The target is the PqqA binding protein from Gammaproteobacteria.

Target sequence: MINQSVPPSLNAMFRLQWEQAQDCYVLLFPEGMVKLNGSAGEIMQLVDGINKVSDIINMLNKKFPDAGDLTDDVHEFLIAAYDKKWLYYE

Starting minibinder sequence: MDLEKLKRMAEEVLSEVSDKIVVEVYADEKGKYWIEFYPKEGKPDVYGLIKIPAEEAEKYIKERREGLKKLARFALQ

Predicted structure:
Amino acid sequence: MINQSVPPSLNAMFRLQWEQAQDCYVLLFPEGMVKLNGSAGEIMQLVDGINKVSDIINMLNKKFPDAGDLTDDVHEFLIAAYDKKWLYYE
Amino acid sequence: MDLEKLKRMAEEVLSEVSDKIVVEVYADEKGKYWIEFYPKEGKPDVYGLIKIPAEEAEKYIKERREGLKKLARFALQ
Repeated sequence: MINQSVPPSLNAMFRLQWEQAQDCYVLLFPEGMVKLNGSAGEIMQLVDGINKVSDIINMLNKKFPDAGDLTDDVHEFLIAAYDKKWLYYE
Repeated sequence: MDLEKLKRMAEEVLSEVSDKIVVEVYADEKGKYWIEFYPKEGKPDVYGLIKIPAEEAEKYIKERREGLKKLARFALQ
């Protein structure tokens, strides 16, 4: 699911953290971690309950101007993350 | 602790979820063991990761079999 009007928020059951030993973001679970390399970490760090999906896309397109339009990549990741309950729209 | 033994123990547990999971195990200089696991098709941007004290690694796998499987389903599906 994508909601263009409501900023996504990270589910409070999970914590996003920078893991220095791995040089990447991780999503913390009681059972361990999910490693978030590349664009996955970049997208998730902008999920704050304030940035709308369009804001996230615009910020990433500015940060990575040589990557082309990142809309489809961001949508695909956010749809998957929503299905896994990592984030919600409320 | 023998890292190959730890790898085989994790592989045994994760094979209950899928026979298409690759496990990598390594140590760091701060006395931690790391376990990475991801699909055989290739290492994606998103996959499972565990950090444990080296002295507790074998006990961890034995006592947290269901937790390890839960993480694998969550991370890789």

Every structure and binding outcome here comes from computation, and none has been measured in an experiment.

Does V46A/F74M leave the binder's predicted affinity unchanged? No, it increases. In the binder's third strand, A46 keeps valine's contact with target W86 but loses target L36. In its third helix, M74 reaches target M13, F14 and F29, where phenylalanine met only F29, and its backbone hydrogen-bonds to target W86. Flexible methionine may fit this nonpolar patch better, though neither substitution is tested alone.

Elsewhere, binder P44 gains a hydrogen bond to target N37, and binder K51 loses its salt bridge to target E19. Both substitutions enter the running best.

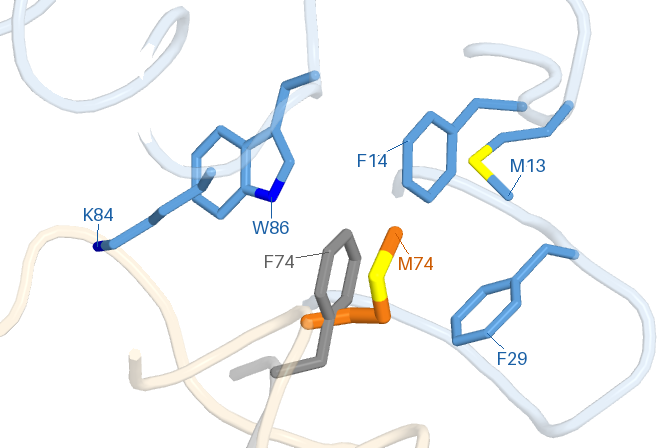
F74M is shown with the old side chain gray, the new one orange and target M13, F14, F29, K84 and W86 blue. Here and below, any dashes link polar atoms that lie close in one sampled model; the text counts only contacts that most of the models share.

Is A46H/M74K a gain, a loss or neutral for binding? It is a large predicted loss. The binder can no longer be placed reliably on the target. Binder A46 rested against target W86, and binder M74 against target M13, F14 and F29, so both substitutions bring polar groups to greasy surfaces. Either could be responsible.

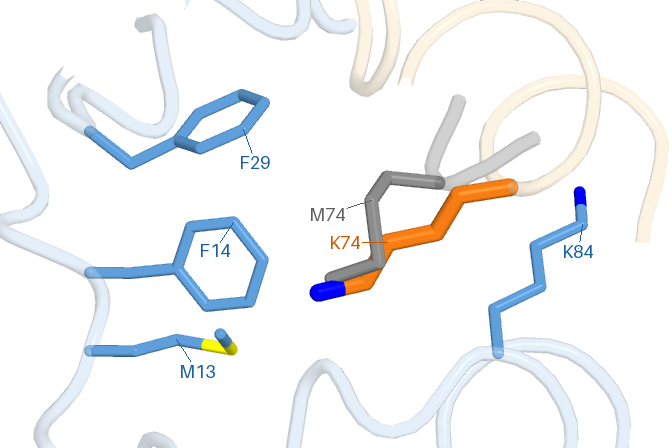
M74K is overlaid on the earlier pose beside target M13, F14, F29 and K84.

Does A46R/L49D/L71M weaken or strengthen association with the target? It greatly weakens the modelled association, leaving no dependable arrangement. Binder L49, in the third strand, lay against target Q22, M33 and K35, and binder L71, in the third helix, against target F29 and G32. Burying new charges at 46 and 49 is plausibly costly, but the three effects cannot be separated.

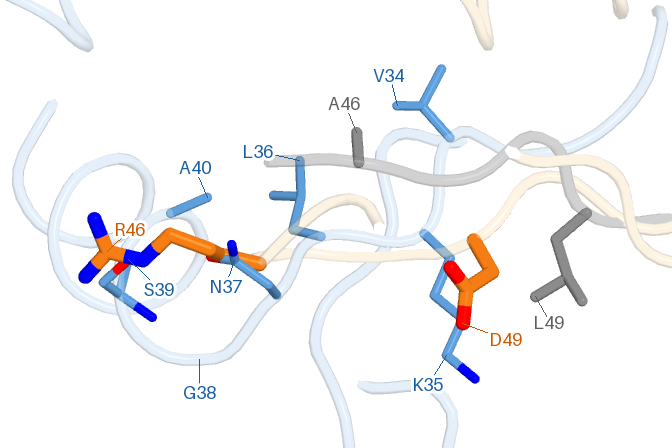
L49D and A46R are overlaid on the earlier pose along target V34 through A40.

Does predicted affinity survive E11K/E36R/M74E? No, it drops sharply, and the new contacts are uncertain. Binder E11, in the first helix, had no stable partner on the target. Binder E36, in the second strand, formed a salt bridge with target K35, which arginine would be expected to repel. Glutamate at binder position 74 may also suit the nonpolar patch poorly.

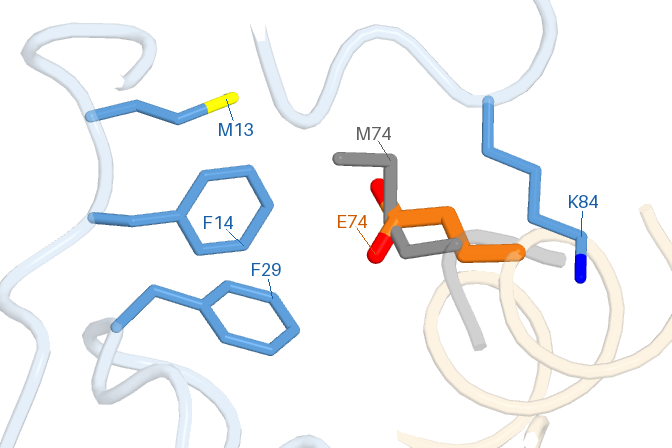
M74E is overlaid on the earlier pose near target M13, F14, F29 and K84.

Does Y47S count as a gain, a loss or neutral? It is a predicted gain in binding. Serine keeps the backbone hydrogen bond from the binder's third strand to target K35 while giving up tyrosine's packing there. Binder E36 now lies against target K35 and binder A46 reaches target L36, although binder Y60 loses its hydrogen bond to the backbone of target E31. Removing the ring may let the strands settle together. S47 joins the running best.

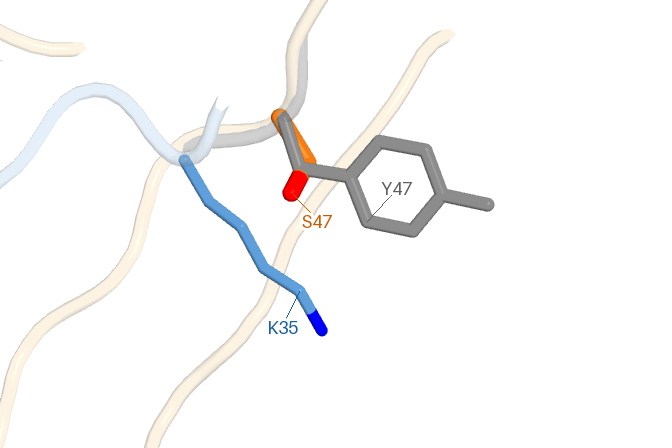
Y47S is shown beside target K35.

Is association stronger or weaker with A46E/S47D/L71F? It is predicted to be far weaker, with no trustworthy placement. Two acids enter the binder strand that runs along target K35 and L36, where shedding their water could be costly. A rigid ring at binder position 71 might also crowd target F29 and G32, which leucine touched.

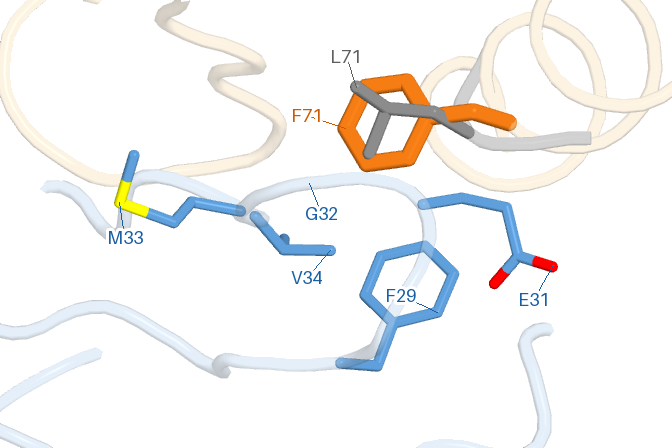
L71F is overlaid on the earlier pose near target F29, E31, G32, M33 and V34.

Does K59E leave affinity intact? No, predicted affinity falls steeply, and the binder's position becomes uncertain. Binder K59 sits in the second helix and had no lasting contact with the target, so the contacts do not explain the cost of this charge reversal.

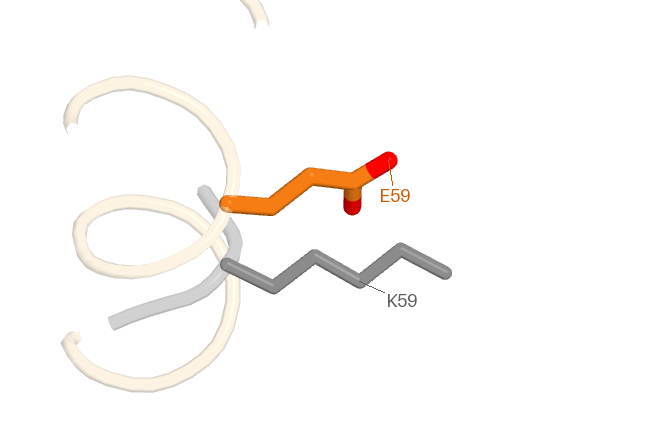
K59E is overlaid on the earlier pose, with no target residue close enough to draw.

Would you call G67S/K70L a gain, a loss or neutral? It is a large loss in computed binding, without a reliable complex. In the binder's third helix, G67 only grazed target E31, while K70 lay against it and formed a salt bridge. Leucine cannot supply that charge pairing, and serine may crowd the approach.

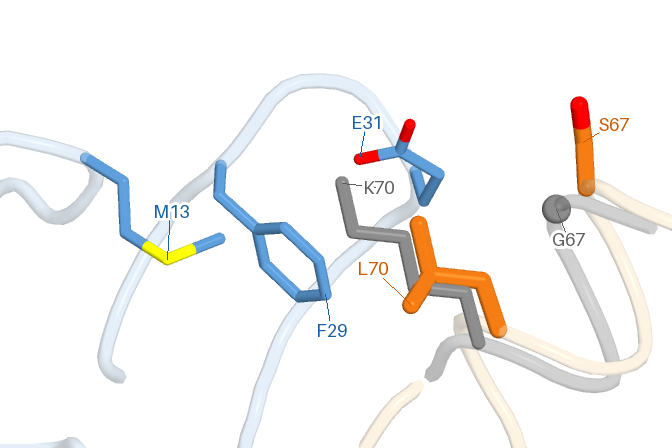
K70L and G67S are overlaid on the earlier pose near target M13, F29 and E31.

Does S47L/L71M tighten or loosen the association? It loosens it greatly in the prediction. Binder L47 keeps the backbone bond to target K35 and adds packing there, while binder M71 touches target E31 as well as F29 and G32. Binder Y60 regains its bond to target E31, and binder E36 stops lying against target K35. This partly restores the pattern seen with tyrosine at 47, hinting that bulk there is unhelpful, though M71 may contribute.

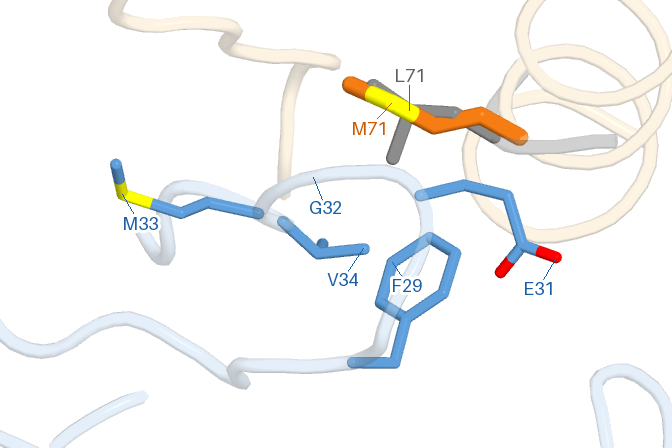
L71M is shown with target F29, E31, G32, M33 and V34.

Is affinity preserved with K70R? No, modelled affinity drops markedly. Arginine keeps the salt bridge from the binder's third helix to target E31 but loses lysine's packing against that residue. Positive charge alone seems insufficient, perhaps because arginine's broad, flat tip fits less closely.

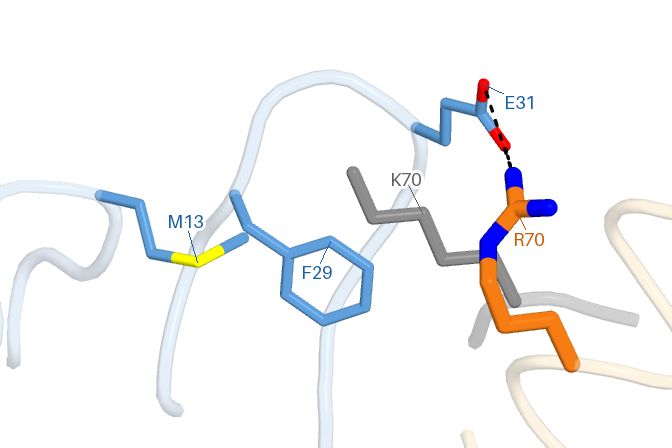
K70R is shown with target M13, F29 and E31.

Is L76Q a gain, a loss or neutral for binding? It is a large predicted loss, and no convincing placement emerges. Binder L76, at the end of the third helix, only brushed target K84. That explains little, although leucine might help stabilize the binder's own fold.

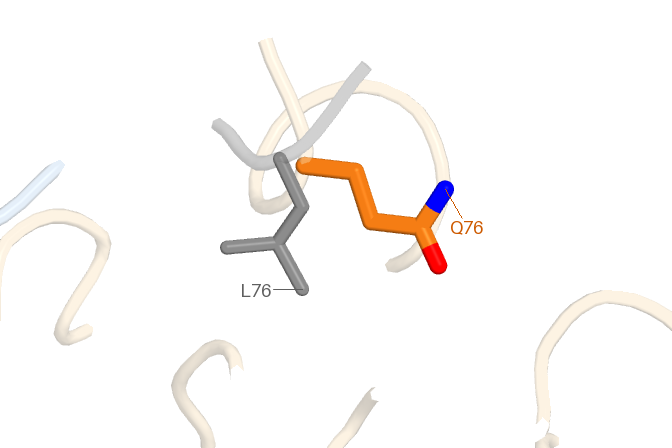
L76Q is overlaid on the earlier pose, with no target residue near enough to show.

Does G67N/M74D weaken or strengthen association? It weakens the predicted association severely. The binder shifts, and neither new residue holds a steady contact, so the grip on target M13, F14 and F29 from position 74 is gone. Binder E36, A46 and A75 also lose their packing against target K35, L36 and V34, respectively. A short, charged aspartate probably cannot replace methionine, though asparagine may share the blame.

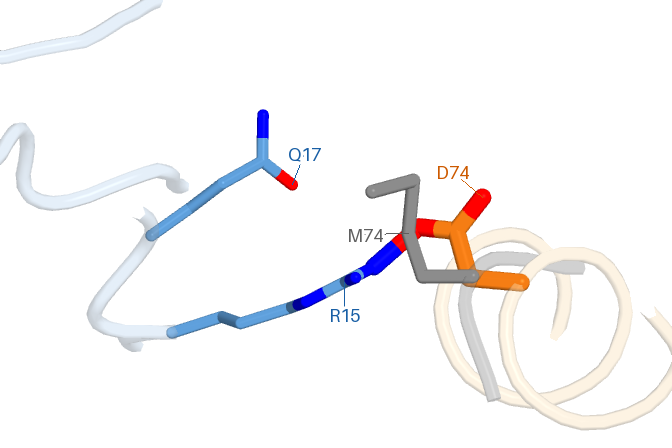
M74D is shown with the old binder overlaid on the new pose, near target R15 and Q17.

Does affinity hold with A46Y? No, predicted affinity falls a long way. Alanine touched target L36 and W86, whereas tyrosine meets target F77, K84 and W86. In the adjoining binder loop, P44 loses its hydrogen bond to target N37 and D45 its contact with target F77. The large ring appears to make its contacts by displacing its neighbours.

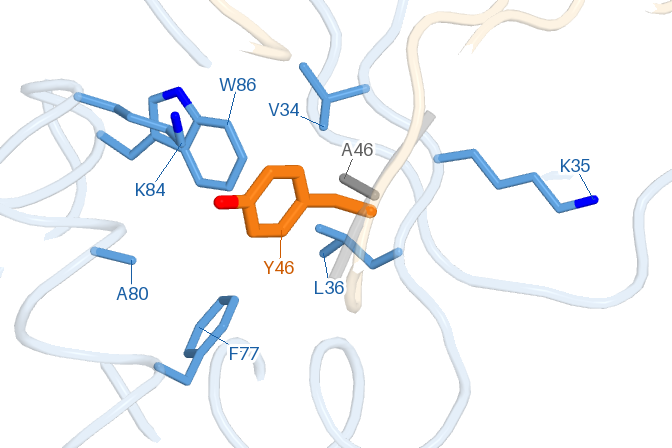
A46Y is shown among target residues including L36, F77, K84 and W86.

Does Y26N/S47Q/M74L amount to a gain, a loss or neither? It is a large loss in modelled binding, with the new contacts unresolved. Binder Y26, in the first strand, hydrogen-bonded to target Q22, which asparagine may be too short to reach. Glutamine adds bulk beside target K35, and branched leucine may fit the patch around target F14 less well than methionine. No single cause is isolated.

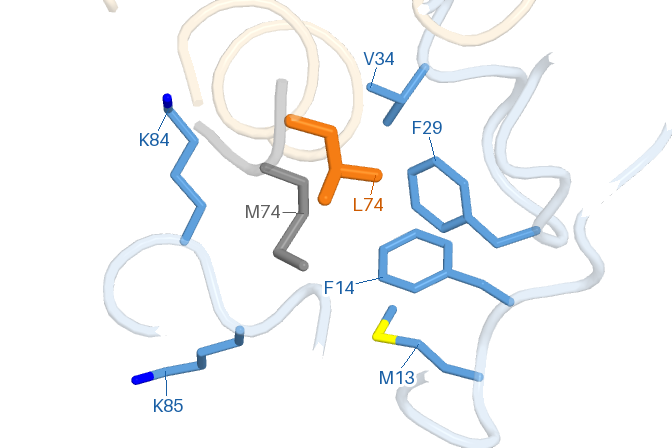
M74L is overlaid on the earlier pose near target residues including M13, F14, F29 and V34.

Is association weaker or stronger with L49F/M74S/L76K? It is computed to be much weaker, and the binder finds no reliable position. Phenylalanine could disturb the backbone pairing of binder L49 with target M33, while serine offers little of the nonpolar surface of binder M74. Lysine at 76 also puts a like charge near target K84.

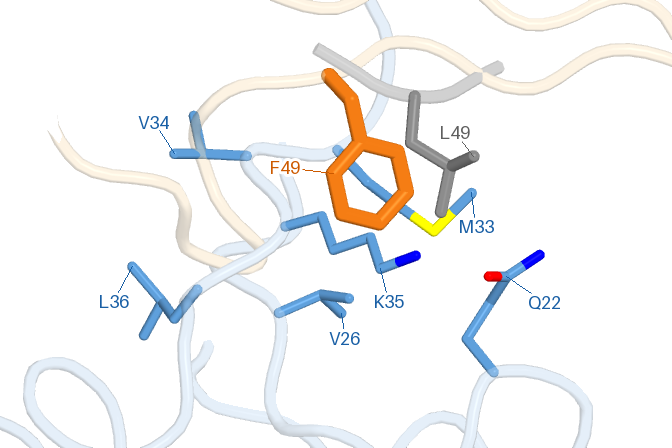
L49F is overlaid on the earlier pose near target residues including Q22, M33 and K35.

Does P44T/I50E leave affinity intact? No, predicted affinity drops heavily, leaving the complex ill defined. Binder P44 bonded to target N37 through its backbone, and binder I50, in the third strand, only skimmed target E31 and M33. Losing proline may loosen the loop, and glutamate may destabilize the strand, but the contacts settle neither idea.

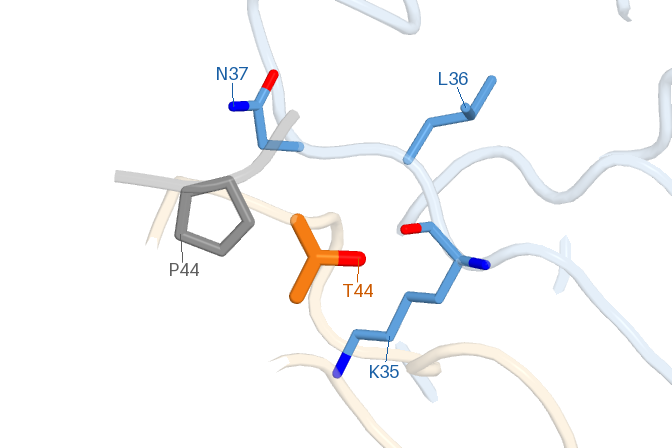
P44T is overlaid on the earlier pose beside target K35, L36 and N37.

Is Y33A/P39Q/D45W a gain, a loss or neutral? It is a predicted gain in binding. Binder positions 33 and 39, in the second strand, make no stable target contact before or after. In the binder's loop, W45 keeps aspartate's backbone bond to target N37 and its contact with target F77, and adds target E76. Binder K43 now also lies against target E76 and forms a salt bridge with it. Tryptophan's broad ring covering this target helix is a plausible cause, though it is not tested alone. All three substitutions enter the running best.

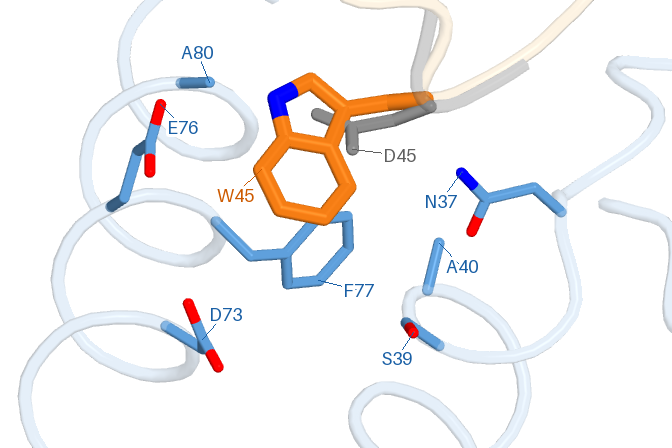
D45W is shown with target residues including N37, D73, E76, F77 and A80.

The best design overall carries Y33A/P39Q/D45W/V46A/Y47S/F74M and is predicted to bind far better than the starting design.

Final sequence: MDLEKLKRMAEEVLSEVSDKIVVEVYADEKGKAWIEFYQKEGKPWASGLIKIPAEEAEKYIKERREGLKKLARMALQ

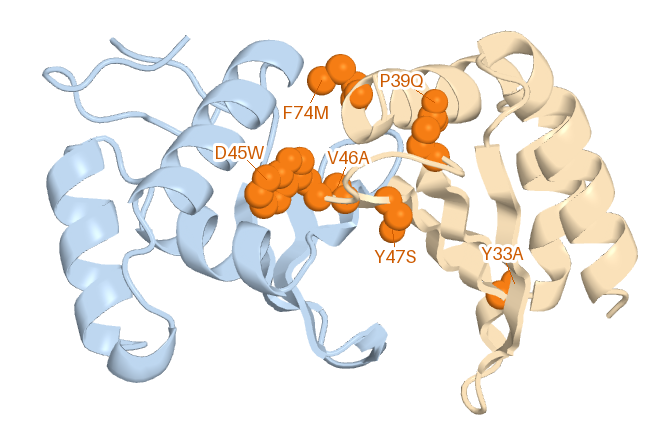
The whole final complex is shown with the target pale blue, the binder pale orange and side chains that differ from the start as orange spheres.

The predictions favor a binder whose backbone at positions 45, 47 and 49 pairs with target N37, K35 and M33. Along that stretch they favor small side chains at binder 46 and 47, alanine and serine, with leucine at 49. The preceding binder loop has room for W45 against target E76 and F77, with binder K43 pairing with target E76. On the neighbouring strands, binder E36 complements target K35, while aromatic binder Y26 and W34 meet the region around target Q22.

In the binder's third helix, the favored residues are M74 for the nonpolar patch of target M13, F14 and F29, L71 against target F29 and G32, and A75 against target V34. Target E31 is better served by lysine than by arginine at binder 70.

The predictions argue against tyrosine at binder 46 and, less directly because the substitutions came in groups, against bulk at 47 or charge at 46, 49 and 74. They also favor keeping binder K59 and L76, since a residue with little or no target contact is not necessarily free to change.